# Side-chain changes in a nanobody against signal peptidase I

Target, signal peptidase I from Actinomycetes (possibly a single domain): MAWWIRVTVRGHSMSPTLHDGQRLVARRLRRHPRRGDVIVFRVPDDELPHRIKRVAAVAGDPLPDWLAPALPGLSHVPPGHVAVVGDNPRSQDSRQLGLVDCRDVLGRVPGT

Starting nanobody: EVQLVESGGGLVQAGGSLRLSCVASGITIDNHFNAWYRQPPGNERDWVATIEDSETDYADSVKGRFTVSRDNAKNTLYLQMNSLEPEDTATYYCWDDDEKIWGQGTLVTVSS

Co-folded model of the target and the binder:
Amino acid sequence: MAWWIRVTVRGHSMSPTLHDGQRLVARRLRRHPRRGDVIVFRVPDDELPHRIKRVAAVAGDPLPDWLAPALPGLSHVPPGHVAVVGDNPRSQDSRQLGLVDCRDVLGRVPGT
Amino acid sequence: EVQLVESGGGLVQAGGSLRLSCVASGITIDNHFNAWYRQPPGNERDWVATIEDSETDYADSVKGRFTVSRDNAKNTLYLQMNSLEPEDTATYYCWDDDEKIWGQGTLVTVSS
């Protein structure tokens, strides 16, 4: 049974941490994502098979100031969800993608 | 103190072989997620090989030529590198994902 998946980085959202075309593994999580984890996750109806972003906030955290205006009616990250951000400041993040359901998380990138 | 120390790098002709070692101290690496990465000169650090329990996996560029293994009695991770090519020239790093630590690296130079 495989405890990891192979991933090819597509795009520049995790620059300079990860680079377009970079091949890596993502370790299957045995726990909920933690703040600072780089996660691989599915986005429903997305053309790409997965996206890679950094966890900025976890369940129970207050929404970050940069995110709160995009999610009116929420003050905290709800259970079972995380907020994400790219390491590239020009990348898409939870302002566009919304909160990531932890059930859609495929794994965590080691060494990040 | 928890440490990983790589050794075994050096200069080798194309087609040659080297065995890298990564000795862990302050922890036992048995059943950990361990990996080898490499950073070619002027380039990003790339994943090379992974071992967890008895399961292994390899980057396509090294599959069939490199073998990752562990000797639990010596608390040591190995990378056997055969049929070396100039493109394998890099600083090689070991990683323990359970402890979130890198080794300092060992330089491998493959001459034509």

The site combines nonpolar surface, at target W3, W4, L24, V25 and P110, with positive charge, at target R6, R27 and R108. Residues belong to the binder unless labelled as the target's, and numbering is sequential along each chain. All structures and outcomes are computed, and none has been confirmed by experiment. Each variant is compared with its parent, the best design so far.

## CDR2 and CDR3 against the target arginines

The first variant combines Y to F at position 58, whose backbone hydrogen-bonds to target R6, with D to L at position 98, which forms a salt bridge with target R27. It is predicted to be strongly affinity-lowering. No reliable complex emerges, so the lost charge is only a possible cause.

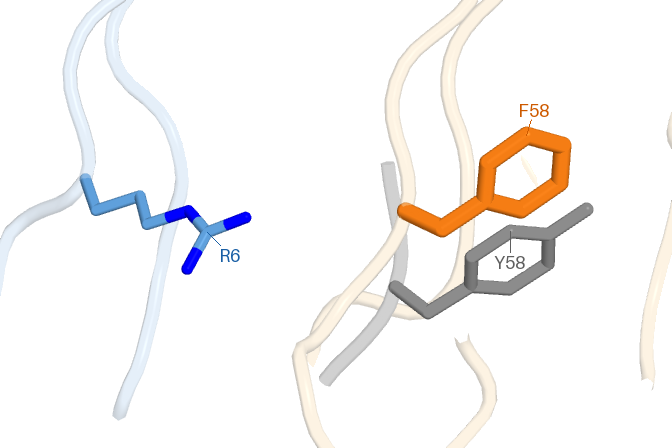
Y to F at position 58 beside target R6, with the old side chain gray, the new one orange and the target blue. Throughout, dashed lines are the polar contacts of just the one model drawn; only those that persist from model to model count as bonds in the text.

The edit D to Y at position 57 replaces a residue that pairs with target R6 and both touches and hydrogen-bonds to target W4. Judged against the parent, it confers greatly diminished predicted binding. The binder cannot be placed with confidence, perhaps because tyrosine offers the arginine no opposite charge.

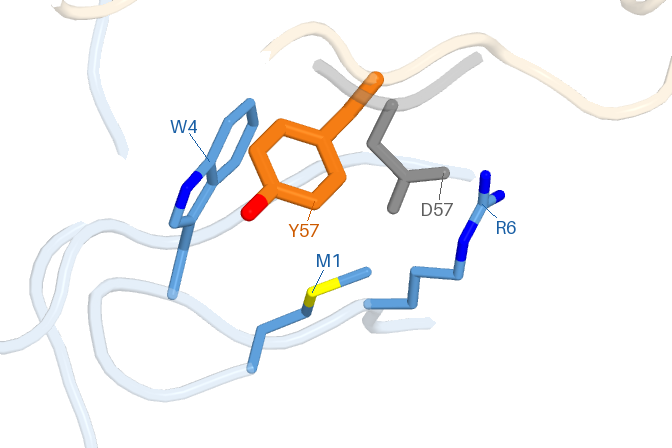
D to Y at position 57, with target M1, W4 and R6.

The edit D to S at position 98 changes only this partner of target R27. If it is introduced, binding is expected to weaken. Serine makes no lasting contact, and E52 loses its salt bridge to target R30, suggesting that an acid at 98 helps secure this basic patch.

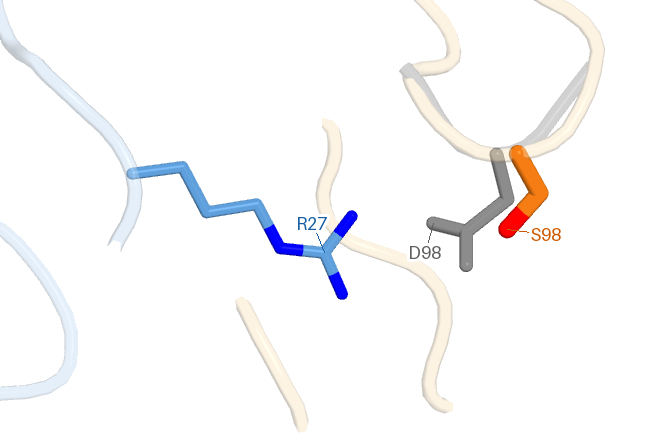
D to S at position 98, with target R27.

Next, F to L at position 33, which lies against target W4, R27 and P110, accompanies D to P at position 57, the partner of target W4 and R6. The variant is modelled as sharply affinity-lowering. Its placement is uncertain, and the missing ring, the missing charge or proline's backbone constraint could each contribute.

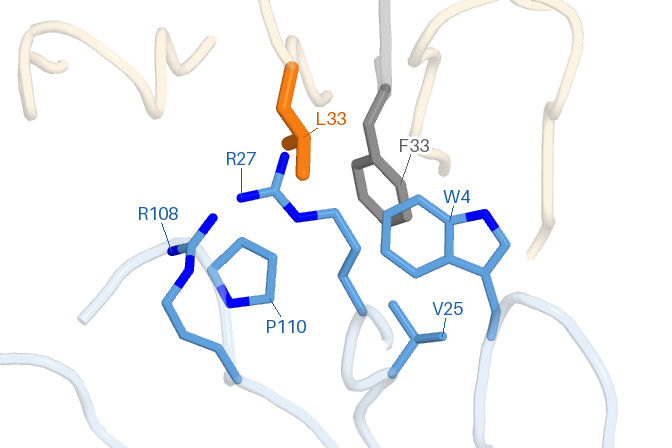
F to L at position 33, with target W4, V25, R27, R108 and P110.

The edit D to S at position 57 puts a small polar group where aspartate meets target W4 and R6. Relative to the parent, computed binding is much weaker, and no dependable binding mode is found. Since small serine fares like bulky tyrosine, loss of the carboxylate is a likelier cause than size.

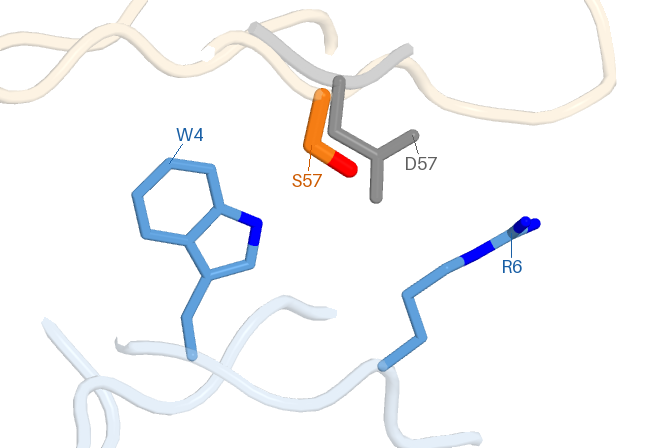
D to S at position 57, with target W4 and R6.

Another variant joins Y to D at position 58, the backbone partner of target R6, with D to F at position 97, which bridges target R27 and R108 and touches target P110. With both introduced, binding is expected to fall steeply. The complex is too uncertain to interpret, although removing an acid from between arginines is plausibly costly.

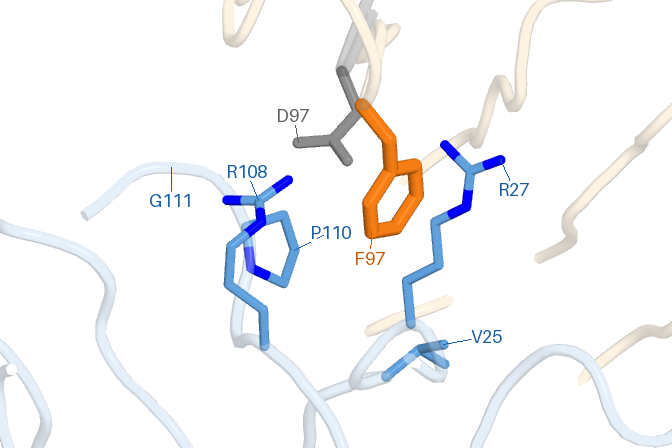
D to F at position 97, with target R27, R108 and P110.

The edit D to Y at position 53, which grazes target W3, comes with D to N at position 57, beside target W4 and R6. The pair is predicted to lower affinity greatly and yields no trustworthy arrangement. Asparagine keeps aspartate's shape without its charge, which fits the earlier results at 57, though Y53 may contribute.

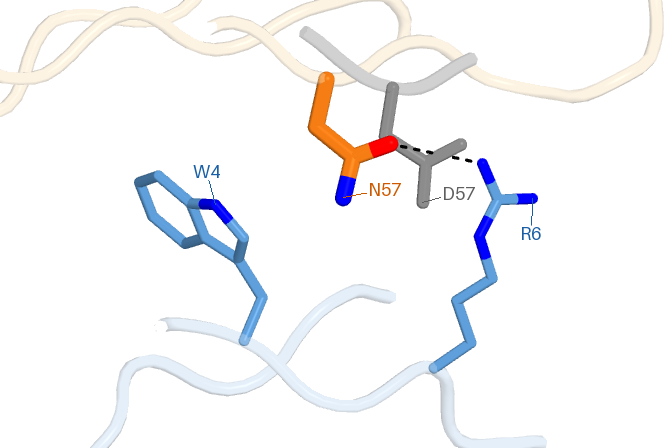
D to N at position 57, with target W4 and R6.

## The edges near target W3 and R108

In CDR2, E to H at position 52 is paired with D to G at position 53. E52 rests on target W3 and forms salt bridges with target R27 and R30, while D53 only brushes that tryptophan. Judged against the parent, predicted binding is essentially unchanged. H52 stays on target W3 and E55 joins it, while G53 has no steady contact and D60 parts from target R23. The salt bridges of E52 appear dispensable, and the starting design remains the parent.

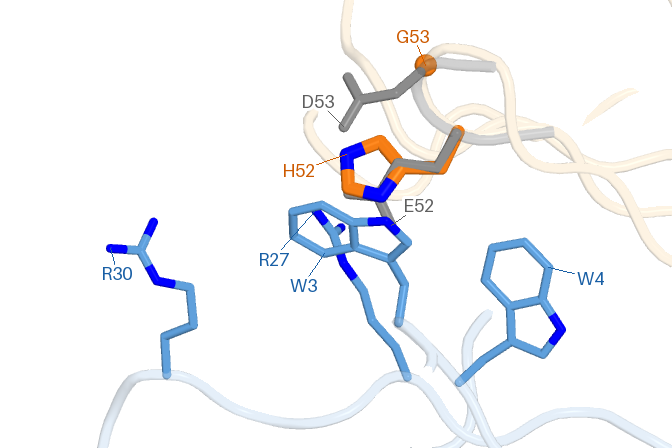
E to H at position 52 and D to G at position 53, with target W3, W4, R27 and R30.

The same E to H at position 52 now accompanies K to R at position 100, a CDR3 lysine near the like charges of target R31 and R108. If both are introduced, binding is expected to improve, and this variant becomes the parent. H52 again touches target W3. R100 lies against target R34 and R108, despite their charge, and forms a salt bridge with target D37. Among other shifts, Y37 gains contact with target L24 and V25, and F33 leaves target P110. The new salt bridge is a plausible cause, though the arginine edit is never tested alone.

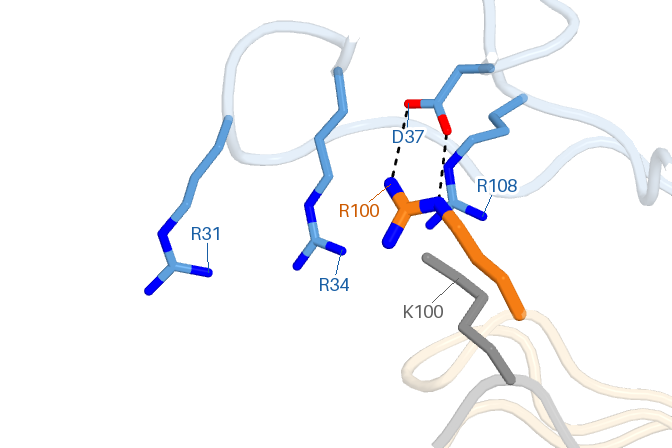
K to R at position 100, with target R31, R34, D37 and R108.

## CDR1 and the nonpolar surface

The edit F to W at position 33 enlarges a ring now touching target W4, V25 and R27. This variant is predicted to be affinity-lowering. W33 reaches target P110 and keeps target V25 and R27 but leaves target W4, suggesting that the larger ring fits this space less well.

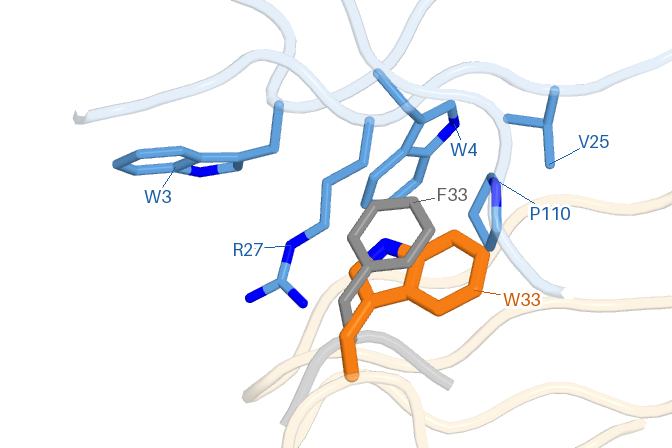
F to W at position 33, with target W4, V25, R27 and P110.

The edit A to I at position 35 replaces a residue with no persistent target contact. Compared with the parent, it confers improved predicted binding and is carried forward. I35 and D97 settle against target P110, and W95 and W102 against target G111, although contacts of F33 and Y37 around target L24 and V25 lapse. The branched side chain probably fills nonpolar space that alanine leaves empty.

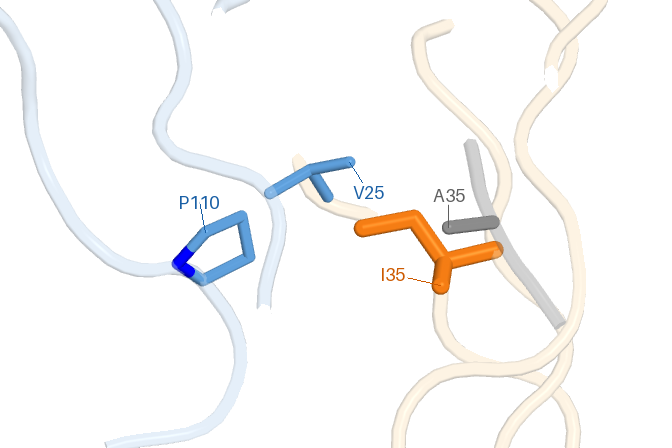
A to I at position 35, with target V25 and P110.

Next, F to L at position 33, against target W4 and R27, is combined with D to W at position 98, the charge partner of target R27. With these edits, binding is expected to weaken greatly. L33 keeps the same neighbours and H52 gains a hydrogen bond to target W3, but W98 merely leans on target R27. The lost salt bridge is consistent with the serine result at 98, though leucine may share the cost.

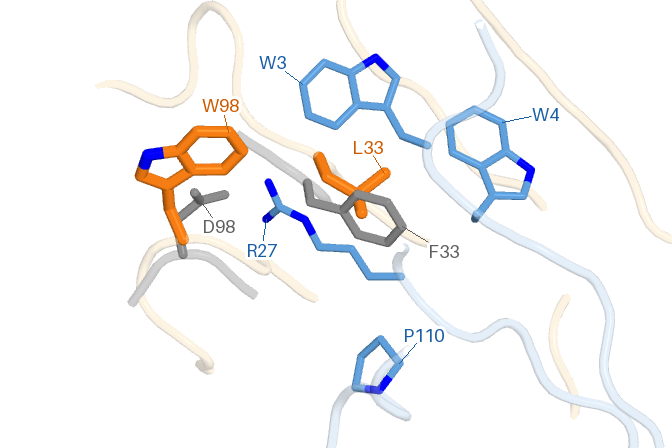
F to L at position 33 and D to W at position 98, with target W3, W4, R27 and P110.

The edit D to N at position 30 neutralizes a residue that makes no stable contact with the target. It is modelled as affinity-preserving and is not retained. Asparagine is equally unengaged, so charge here probably matters little.

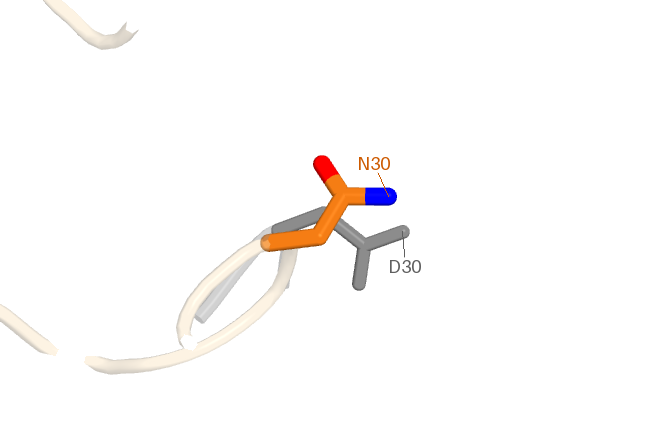
D to N at position 30, with no target residue near enough to draw.

The edit N to L at position 34, which lacks a regular target contact, accompanies T to V at position 50, a CDR2 residue against target W4. Judged against the parent, the pair confers stronger predicted binding, and both edits are kept. The contacts are unchanged and do not explain the gain. Valine may suit the indole ring better than a hydroxyl-bearing side chain, or leucine may stabilize the binder itself.

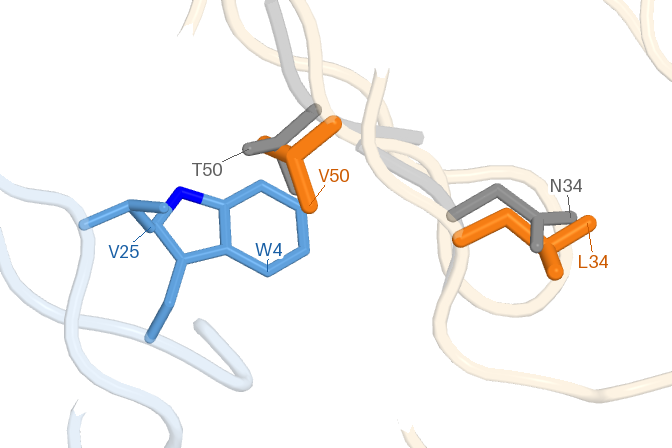
T to V at position 50 and N to L at position 34, with target W4 and V25.

## The loops around target W4, R6 and R27

Y to E at position 58, the backbone partner of target R6, is joined by D to E at position 98, which pairs with target R27. If both are introduced, binding is expected to stay about the same, so the parent stands. Both interactions persist, presumably because one uses the main chain and the other retains its charge. D57 loses its hydrogen bond to target W4 at no evident cost.

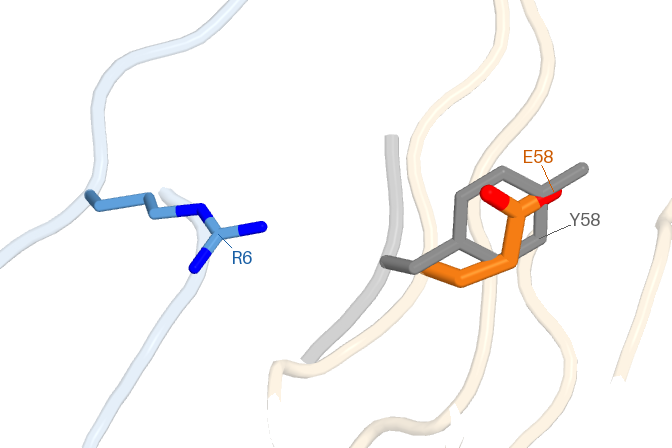
Y to E at position 58, with target R6.

D to R at position 53, at the fringe of target W3, comes with Y to Q at position 58, beside target R6. The variant is predicted to preserve affinity and is not adopted. R53 rests on target W3 but approaches the like charge of target R30, effects that may cancel. Q58 keeps the backbone bond, while the hydrogen bond from D57 to target W4 again disappears.

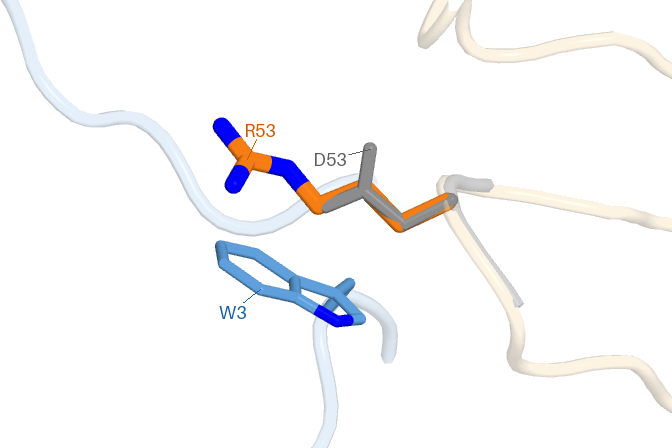
D to R at position 53, with target W3.

T to L at position 56, which skims target W4, is paired with D to G at position 97, the partner of target R27, R108 and P110. Relative to the parent, computed binding is greatly diminished. L56 remains marginal, D57 loses its hydrogen bond to target W4, and G97 offers only a backbone hydrogen bond to target R27. The lost salt bridges are the likeliest cause, although the edits are not separated.

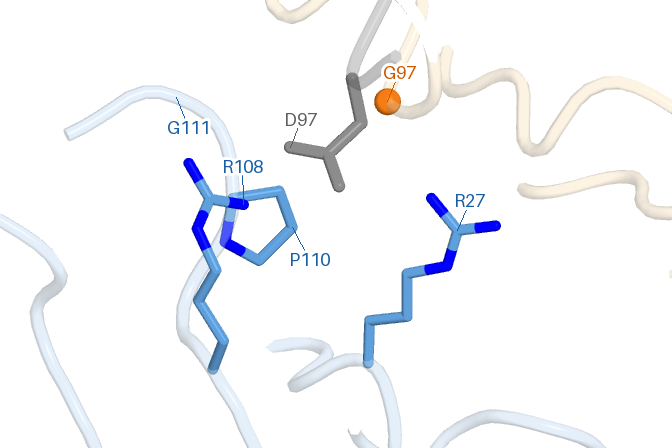
D to G at position 97, with target R27, R108, P110 and G111.

## The whole interface

The best design carries L34, I35, V50, H52 and R100. It is predicted to bind far better than the starting nanobody, with a confidently modelled interface.

Its sequence: EVQLVESGGGLVQAGGSLRLSCVASGITIDNHFLIWYRQPPGNERDWVAVIHDSETDYADSVKGRFTVSRDNAKNTLYLQMNSLEPEDTATYYCWDDDERIWGQGTLVTVSS

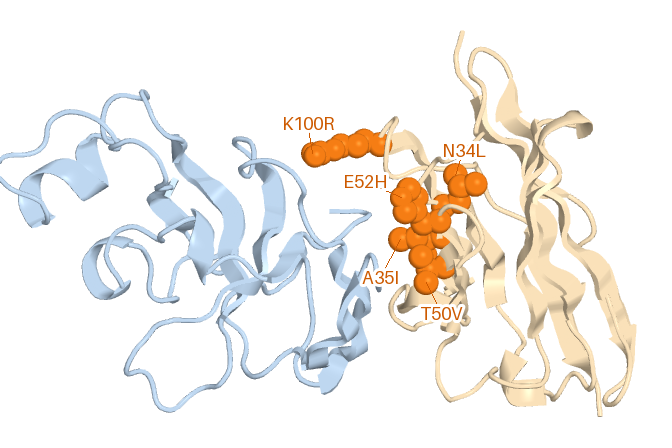
The final complex, with the target pale blue, the binder pale orange and side chains that differ from the start as orange spheres.

The predictions favor acids facing the target's arginines: D57 at target R6, D97 between target R27 and R108, and aspartate or glutamate at 98 beside target R27. Single edits support this at 57 and 98, whereas the evidence at 97 comes from paired edits. On the nonpolar surface, they favor phenylalanine at 33 against target W4 and isoleucine at 35 against target P110. L34 with V50 is favored as a pair, as is H52 with R100, which reaches target D37.

Positions 30, 53 and 58 appear more tolerant, with the last contacting the target through its backbone. The changes to avoid, according to the predictions, are removing the negative charge at 57, 97 or 98 and enlarging position 33 to tryptophan.